How does a small protein grip a surface where charged and greasy groups lie side by side? Our target, a tail terminator protein, offers arginines, lysines and carboxylates among exposed aromatic rings. A nanobody binding here must repay the cost of stripping water from those charges while fitting the nonpolar patches between them.

Target: MITYPAWWRGGSPDAERTVKDLFTFAENTAAAGLSGVDVRSWLPTPKAAGEWLDQGNGYLRVYRVGGQINRDRRPWVDQTRIQIAAWCANRDDSWDLIEYVREMLWAFEDGGTVHRSETTRSGLNTTFIKVQGELLGPQLIPEQILDDKLVPVTFEIHTDRPKSLPDYRELLELDR

Starting nanobody: EVQLVESGGGLVQAGGSLRLSCVASGIDIRYYSMAWYRQPPGNERDWVATINRVGTAYADSVKGRFTVSRDNAKNTLYLQMNSLEPEDTATYYCWDEDDRIWGQGTLVTVSS

Computed backbone of the complex, before any changes:
Amino acid sequence: MITYPAWWRGGSPDAERTVKDLFTFAENTAAAGLSGVDVRSWLPTPKAAGEWLDQGNGYLRVYRVGGQINRDRRPWVDQTRIQIAAWCANRDDSWDLIEYVREMLWAFEDGGTVHRSETTRSGLNTTFIKVQGELLGPQLIPEQILDDKLVPVTFEIHTDRPKSLPDYRELLELDR
Amino acid sequence: EVQLVESGGGLVQAGGSLRLSCVASGIDIRYYSMAWYRQPPGNERDWVATINRVGTAYADSVKGRFTVSRDNAKNTLYLQMNSLEPEDTATYYCWDEDDRIWGQGTLVTVSS
């Protein structure tokens, strides 16, 4: 088990978990009426996926594909790159689902609050995000063996470093 | 840290029933995709059932006989197994699909 010093309170918010919460935690409006969608970071085995899709359901696969901290502002901004992919039983359902994702994410263009399903390491129950850009829009990949039923989109999503974090420079004694 | 602890396995006669439990800590299972897998002796782990935020799914071999459920207050996942057959003999594992964490497993033996 990894243990940390008692003063450790985390850093920048986990943007991947935050986007999952947006579509799963019922305190968020985008999640509250969304049904028949299993939101996860990894797709299931073919056997499990087939049964779920045969019920007329779908998946959203959410994972972080990169990003970096921008230190030119205070608080620092974590400029994360998050892929979200829709996987449904047919092309039209996958495109409809990814359009829902796109519209809900672009609603955060000017920033907004996501309710978190668990308290963060910094003691917060919300995370502020701002959608900065759509780095790669939805596309069908014509050579995929699955007939392009997996439709990804990639967004740049910014989070602010929490102001409540301790001064780690002071705790490391770097100004002595 | 996520931990999953299975219990409820044992020896049962064909046609009997068992209920398996998986107690989770470090996550709120309401918002997670959770599954049961089983590993028959000398074979690979095989998917049995899934429960997530919005529904359930079952392998064809267990439909109508097994039911996955959860108790959110106890943060516990259940597998109710009815009409057990000798081919249901396996070690049963709880699986957190989001974090890709296995429990330690509980052995179920179905005698003829």

All structures and binding effects here are inferred by computation, not observed in experiments. Mutations are always in the nanobody, which is numbered sequentially rather than by an antibody scheme. The starting design is our first lead.

## Variant 1

Q: Does binding get worse or better with I27V and N52P?

A: Worse, the prediction says. In the lead, CDR1's Ile27 grazes target Glu118, while CDR2's Asn52 hydrogen-bonds to target Asp38 and rests against Trp52. Proline may distort CDR2, but the variant cannot be placed reliably and neither mutation is isolated.

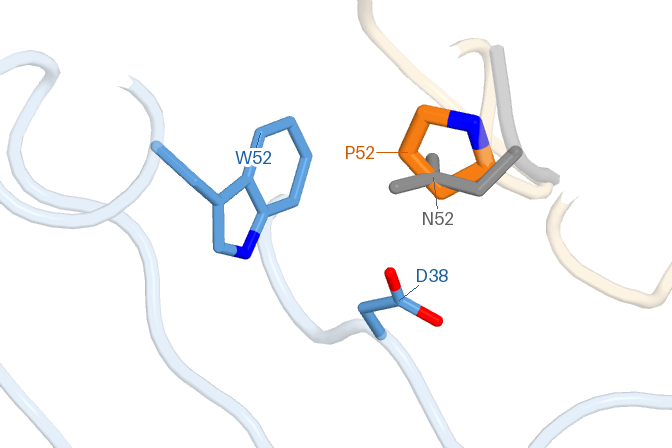
N52P beside Asp38 and Trp52, with the old side chain gray, the new one orange and target residues blue. Dashes in these pictures mark polar contacts in a single prediction; some don't hold up in repeat predictions, and the text doesn't count them.

## Variant 2

Q: Does R100Q strengthen the nanobody's hold?

A: No, predicted binding gets much weaker. Arg100 in CDR3 lies against target Trp42, plausibly a cation–π interaction that neutral glutamine cannot make. Where the glutamine sits is uncertain.

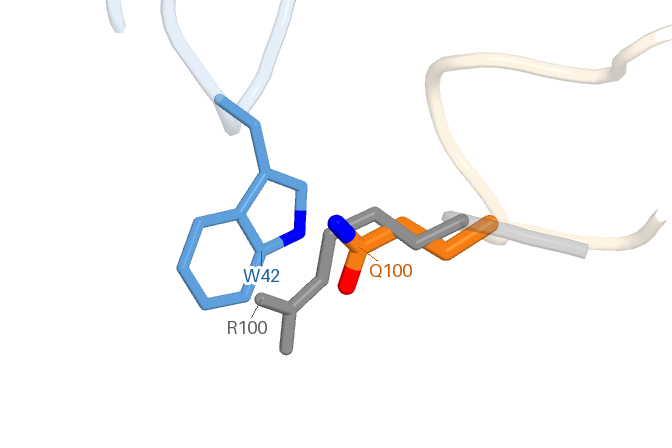
R100Q beside target Trp42.

## Variant 3

Q: Would we regret ordering Y32D?

A: Probably; modelled binding is far worse. CDR1's Tyr32 leans on target Arg17 and hydrogen-bonds to it. Aspartate offers a complementary charge, yet no dependable complex emerges, suggesting that the ring's reach and surface matter more.

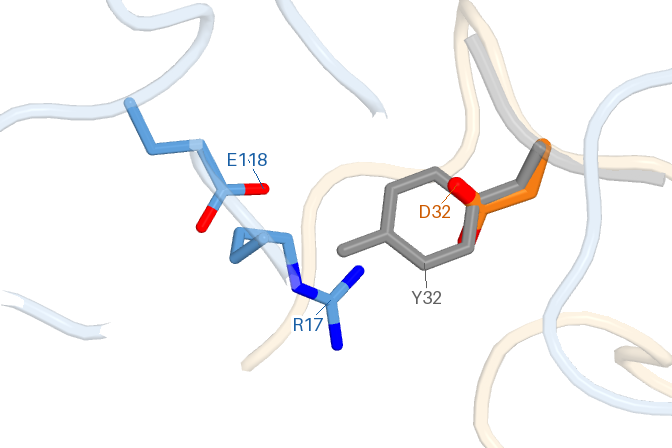
Y32D, overlaid on the lead's pose, near target Arg17 and Glu118.

## Variant 4

Q: Is the S33N variant a stronger binder than the current lead, or a weaker one?

A: A much weaker one, by prediction. Ser33 in CDR1 hydrogen-bonds to Asp38 on a target strand. Asparagine can donate hydrogen bonds too, so its extra bulk may be the trouble, though its placement is unresolved.

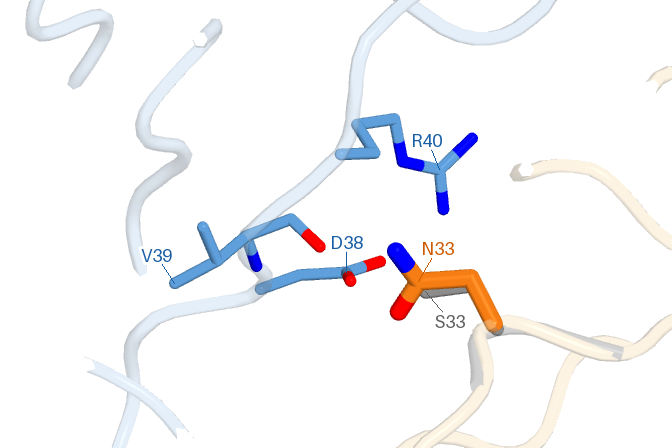
S33N, overlaid on the lead's pose, near target Asp38, Val39 and Arg40.

## Variant 5

Q: Do V54L and Y58E make binding worse or better?

A: Much worse, as computed. In CDR2, Val54 nestles against target Gly36 and Trp52, and Tyr58 brushes target Glu51. Leucine could crowd the first site, or glutamate repel Glu51; with no trustworthy structure, we cannot say which.

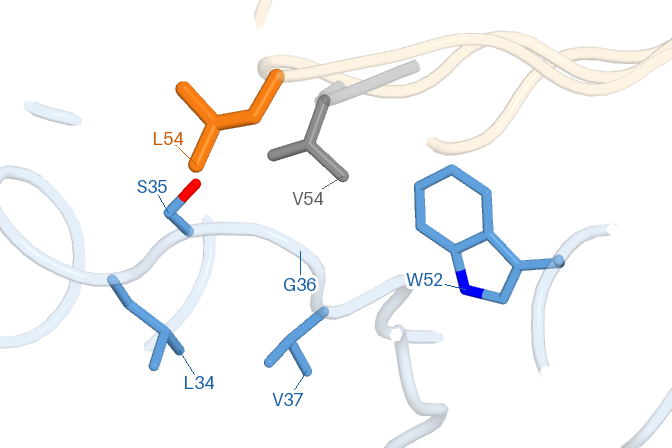
V54L near target Gly36 and Trp52.

## Variant 6

Q: Does R100M tighten the grip?

A: No, it is predicted to loosen greatly, leaving the binding mode unclear. Methionine is long and often sits well against rings such as target Trp42. Taken with glutamine, it suggests that arginine's flat, charged tip is what counts.

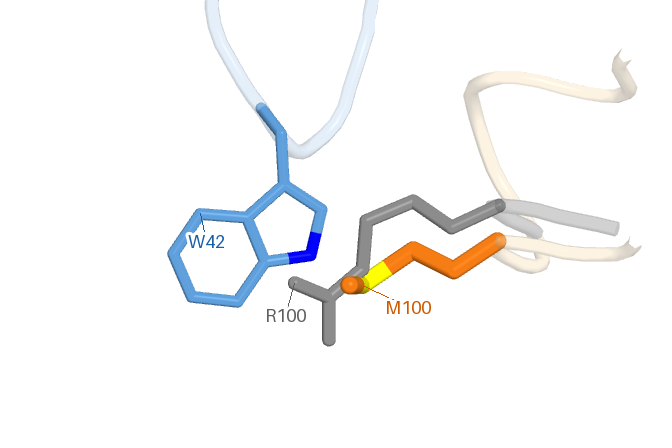
R100M beside target Trp42.

## Variant 7

Q: Is Y31D with Y32V an order we would regret?

A: Probably; expected binding falls steeply. The lead's Tyr31 meets target Phe25, and its Tyr32 engages target Arg17. Removing both rings presumably strips CDR1 of much contact surface, but no credible pose shows what each loss costs.

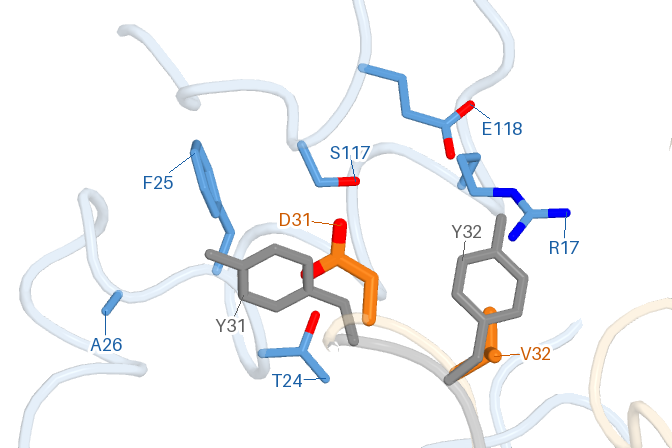
Y31D and Y32V, overlaid on the lead's pose, near target Arg17, Phe25 and Glu118.

## Variant 8

Q: With S33R and T50F, do we have a stronger binder or a weaker one?

A: A far weaker one, in the prediction. Arginine might pair with target Asp38, Ser33's partner, while Thr50 in CDR2 only skims target Arg40 and Ala48. Both replacements are much larger, so crowding is plausible, though the variant's position is undetermined.

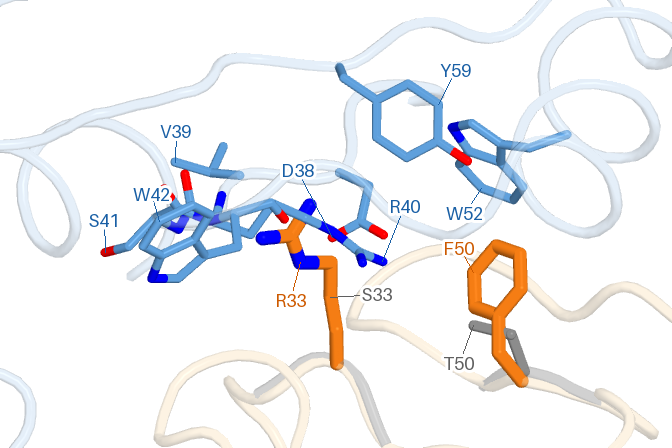
S33R and T50F, overlaid on the lead's pose, near target Asp38, Arg40 and Trp42.

## Variant 9

Q: Is binding worse or better with D98N?

A: Far worse, as modelled. CDR3's Asp98 forms a salt bridge with target Lys20 and touches Arg40. Asparagine keeps the shape but drops the charge, perhaps surrendering that bridge with nothing in return. Its own contacts cannot be read reliably.

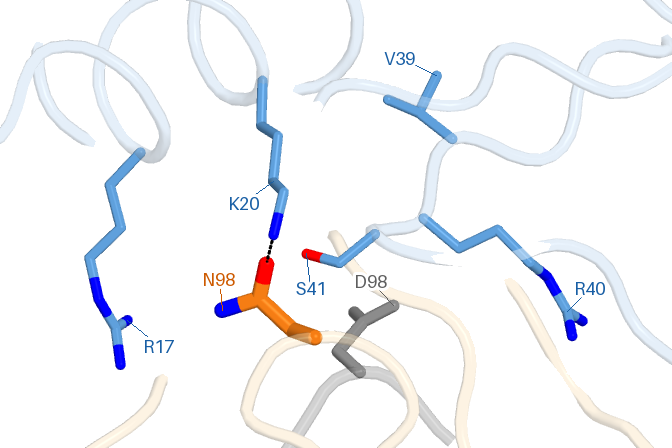
D98N among target Arg17, Lys20 and Arg40.

## Variant 10

Q: Do N52T and D99H strengthen the hold?

A: Yes, they strengthen predicted binding. Thr52 still contacts target Asp38 and Trp52, without asparagine's hydrogen bond. In CDR3, Asp99's salt bridge to target Arg17 gives way to His99, which lies against that arginine and hydrogen-bonds to it.

Arg17 also gains a salt bridge from the nanobody's Asp98 and loses its hydrogen bond to Tyr32. This exchange of partners may explain the gain, but neither mutation can claim it alone. Both carry forward in the new lead.

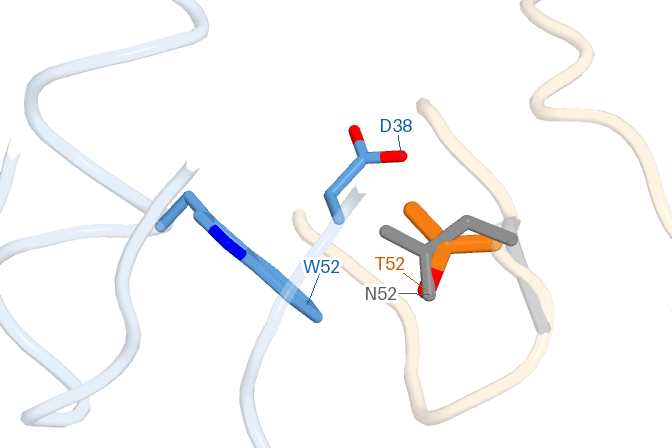
N52T beside target Asp38 and Trp52.

## Variant 11

Q: Would we regret ordering S33N with G55N?

A: Probably; computed binding is much worse, with no settled pose. Ser33 again gives up its place at target Asp38, and CDR2's Gly55, at the edge of target Trp52, acquires a side chain. S33N was damaging alone, so we learn little about G55N.

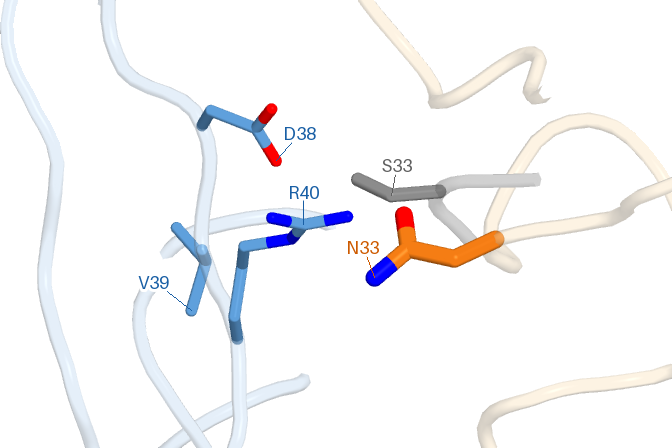
S33N near target Asp38, Val39 and Arg40.

## Variant 12

Q: Do R53Y and E97Q give a stronger binder than the current lead, or a weaker one?

A: A much weaker one, we predict. CDR2's Arg53 lies along target Thr24 and hydrogen-bonds to the backbone of Leu34. CDR3's Glu97 makes a salt bridge with target Arg40. Tyrosine lacks arginine's flexible reach and glutamine lacks the charge, so either could be responsible; the modelled complex is too uncertain to tell.

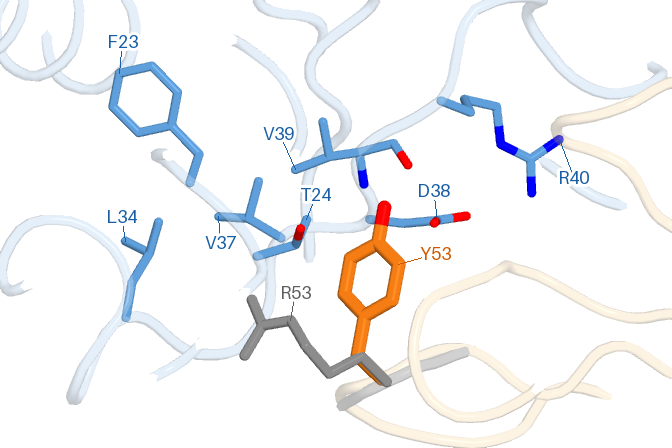
R53Y, overlaid on the lead's pose, near target Phe23, Thr24 and Leu34.

## Variant 13

Q: Does binding get worse or better with D98W?

A: Better, the prediction says. Asp98's salt bridges to target Arg17 and Lys20 disappear, but Trp98 spreads across target Glu16, Arg17, Lys20, Arg40, Ser41 and Val62, with a backbone hydrogen bond to Ser41. Nearby, the nanobody's Tyr31 gains a backbone hydrogen bond to target Lys20, and Tyr32 settles against Lys20 and Glu118, while His99 loses its close fit against Arg17.

Arginine and lysine have long hydrocarbon stems, which a broad ring can cover. That surface probably more than repays the lost charge, as little asparagine could not. Trp98 joins the lead.

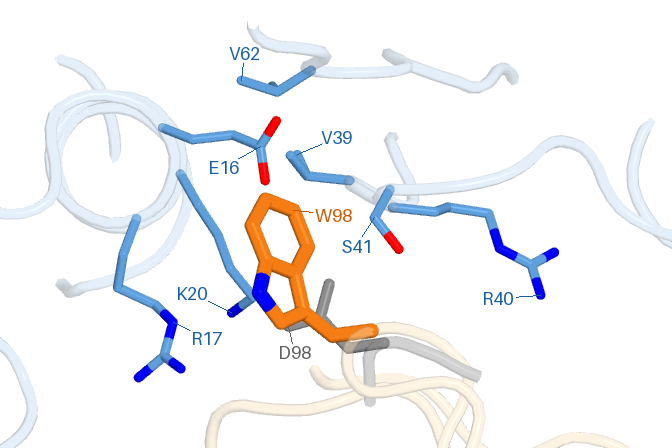
D98W among target Glu16, Arg17, Lys20, Arg40, Ser41 and Val62.

## Variant 14

Q: Do W98D and R100E strengthen the hold?

A: No, predicted binding weakens sharply and the pose becomes unreliable. Position 98 loses its broad contact, and glutamate replaces the cation facing target Trp42. Restoring Asp98 alone would simply recreate the previous lead, which had a defined pose, so Glu100 probably does harm of its own.

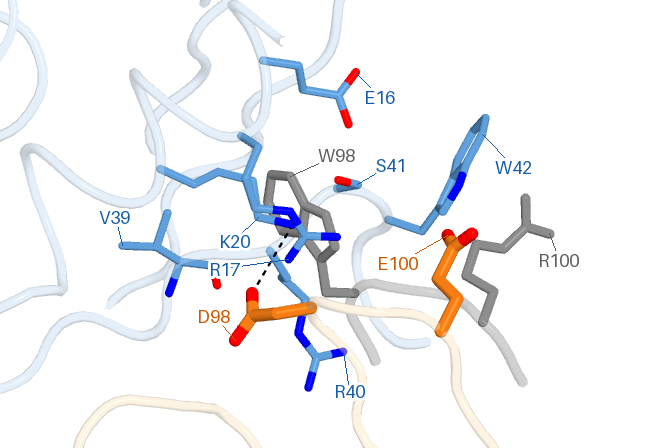
W98D and R100E near target Arg17, Lys20, Arg40 and Trp42.

## Variant 15

Q: Would we regret ordering I27L with Y58F?

A: Not really; expected binding is about unchanged. Leu27 grazes target Glu118 as isoleucine did, and Phe58 brushes target Glu51 as tyrosine did. These conservative swaps at the rim are not carried forward.

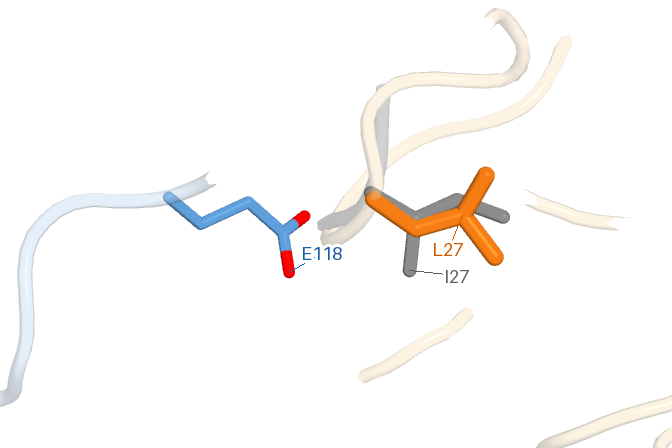
I27L near target Glu118.

## Variant 16

Q: Does I27L alone give a stronger binder or a weaker one?

A: Neither; it is predicted to bind about equally. Contact with target Glu118 stays marginal, so the previous pair was probably not hiding opposing effects. The lead keeps Ile27.

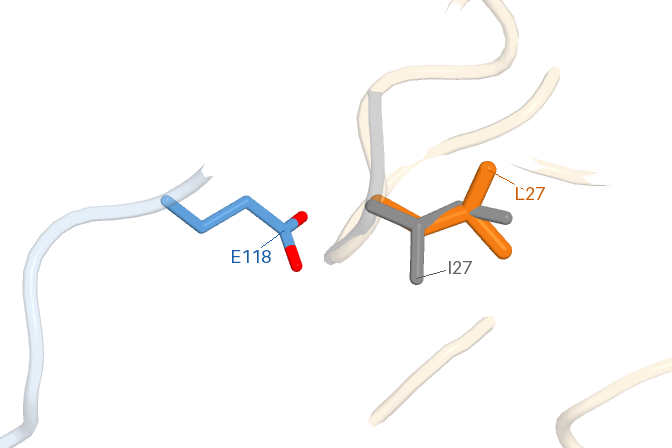
I27L, on its own, near target Glu118.

## What this target wants

The best design is variant 13, carrying N52T, D98W and D99H. It is predicted to bind far better than the start, although its modelled interface earns only moderate confidence.

Final nanobody: EVQLVESGGGLVQAGGSLRLSCVASGIDIRYYSMAWYRQPPGNERDWVATITRVGTAYADSVKGRFTVSRDNAKNTLYLQMNSLEPEDTATYYCWDEWHRIWGQGTLVTVSS

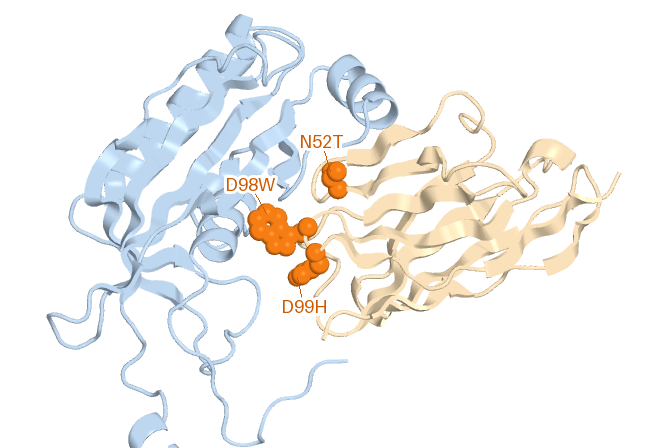
The whole final complex, with the target pale blue, the nanobody pale orange and side chains that differ from the start as orange spheres.

In CDR3, the predictions favor a large aromatic at 98 among the target's Arg17, Lys20 and Arg40, and arginine at 100 against target Trp42. In CDR1, they favor tyrosine at 32 by target Arg17 and a small hydrogen-bond donor at 33 for target Asp38.

Other preferences rest on paired mutations and are less certain: Tyr31 against target Phe25, compact Thr52 and Val54 by target Trp52, Arg53 reaching the target backbone, Glu97 opposite target Arg40, and His99 at target Arg17. The framework's Trp47, Asp46 and Lys63 meet the target helix bearing Lys47 and Glu51, but remain untested.

The predictions argue against enlarging Ser33, shrinking Tyr32, putting a small neutral amide at 98 or removing the cation at 100. Conservative changes at 27 and 58 offer little. Above all, they favor covering this target's charged side chains with a well-fitted surface over simply matching each with its opposite charge.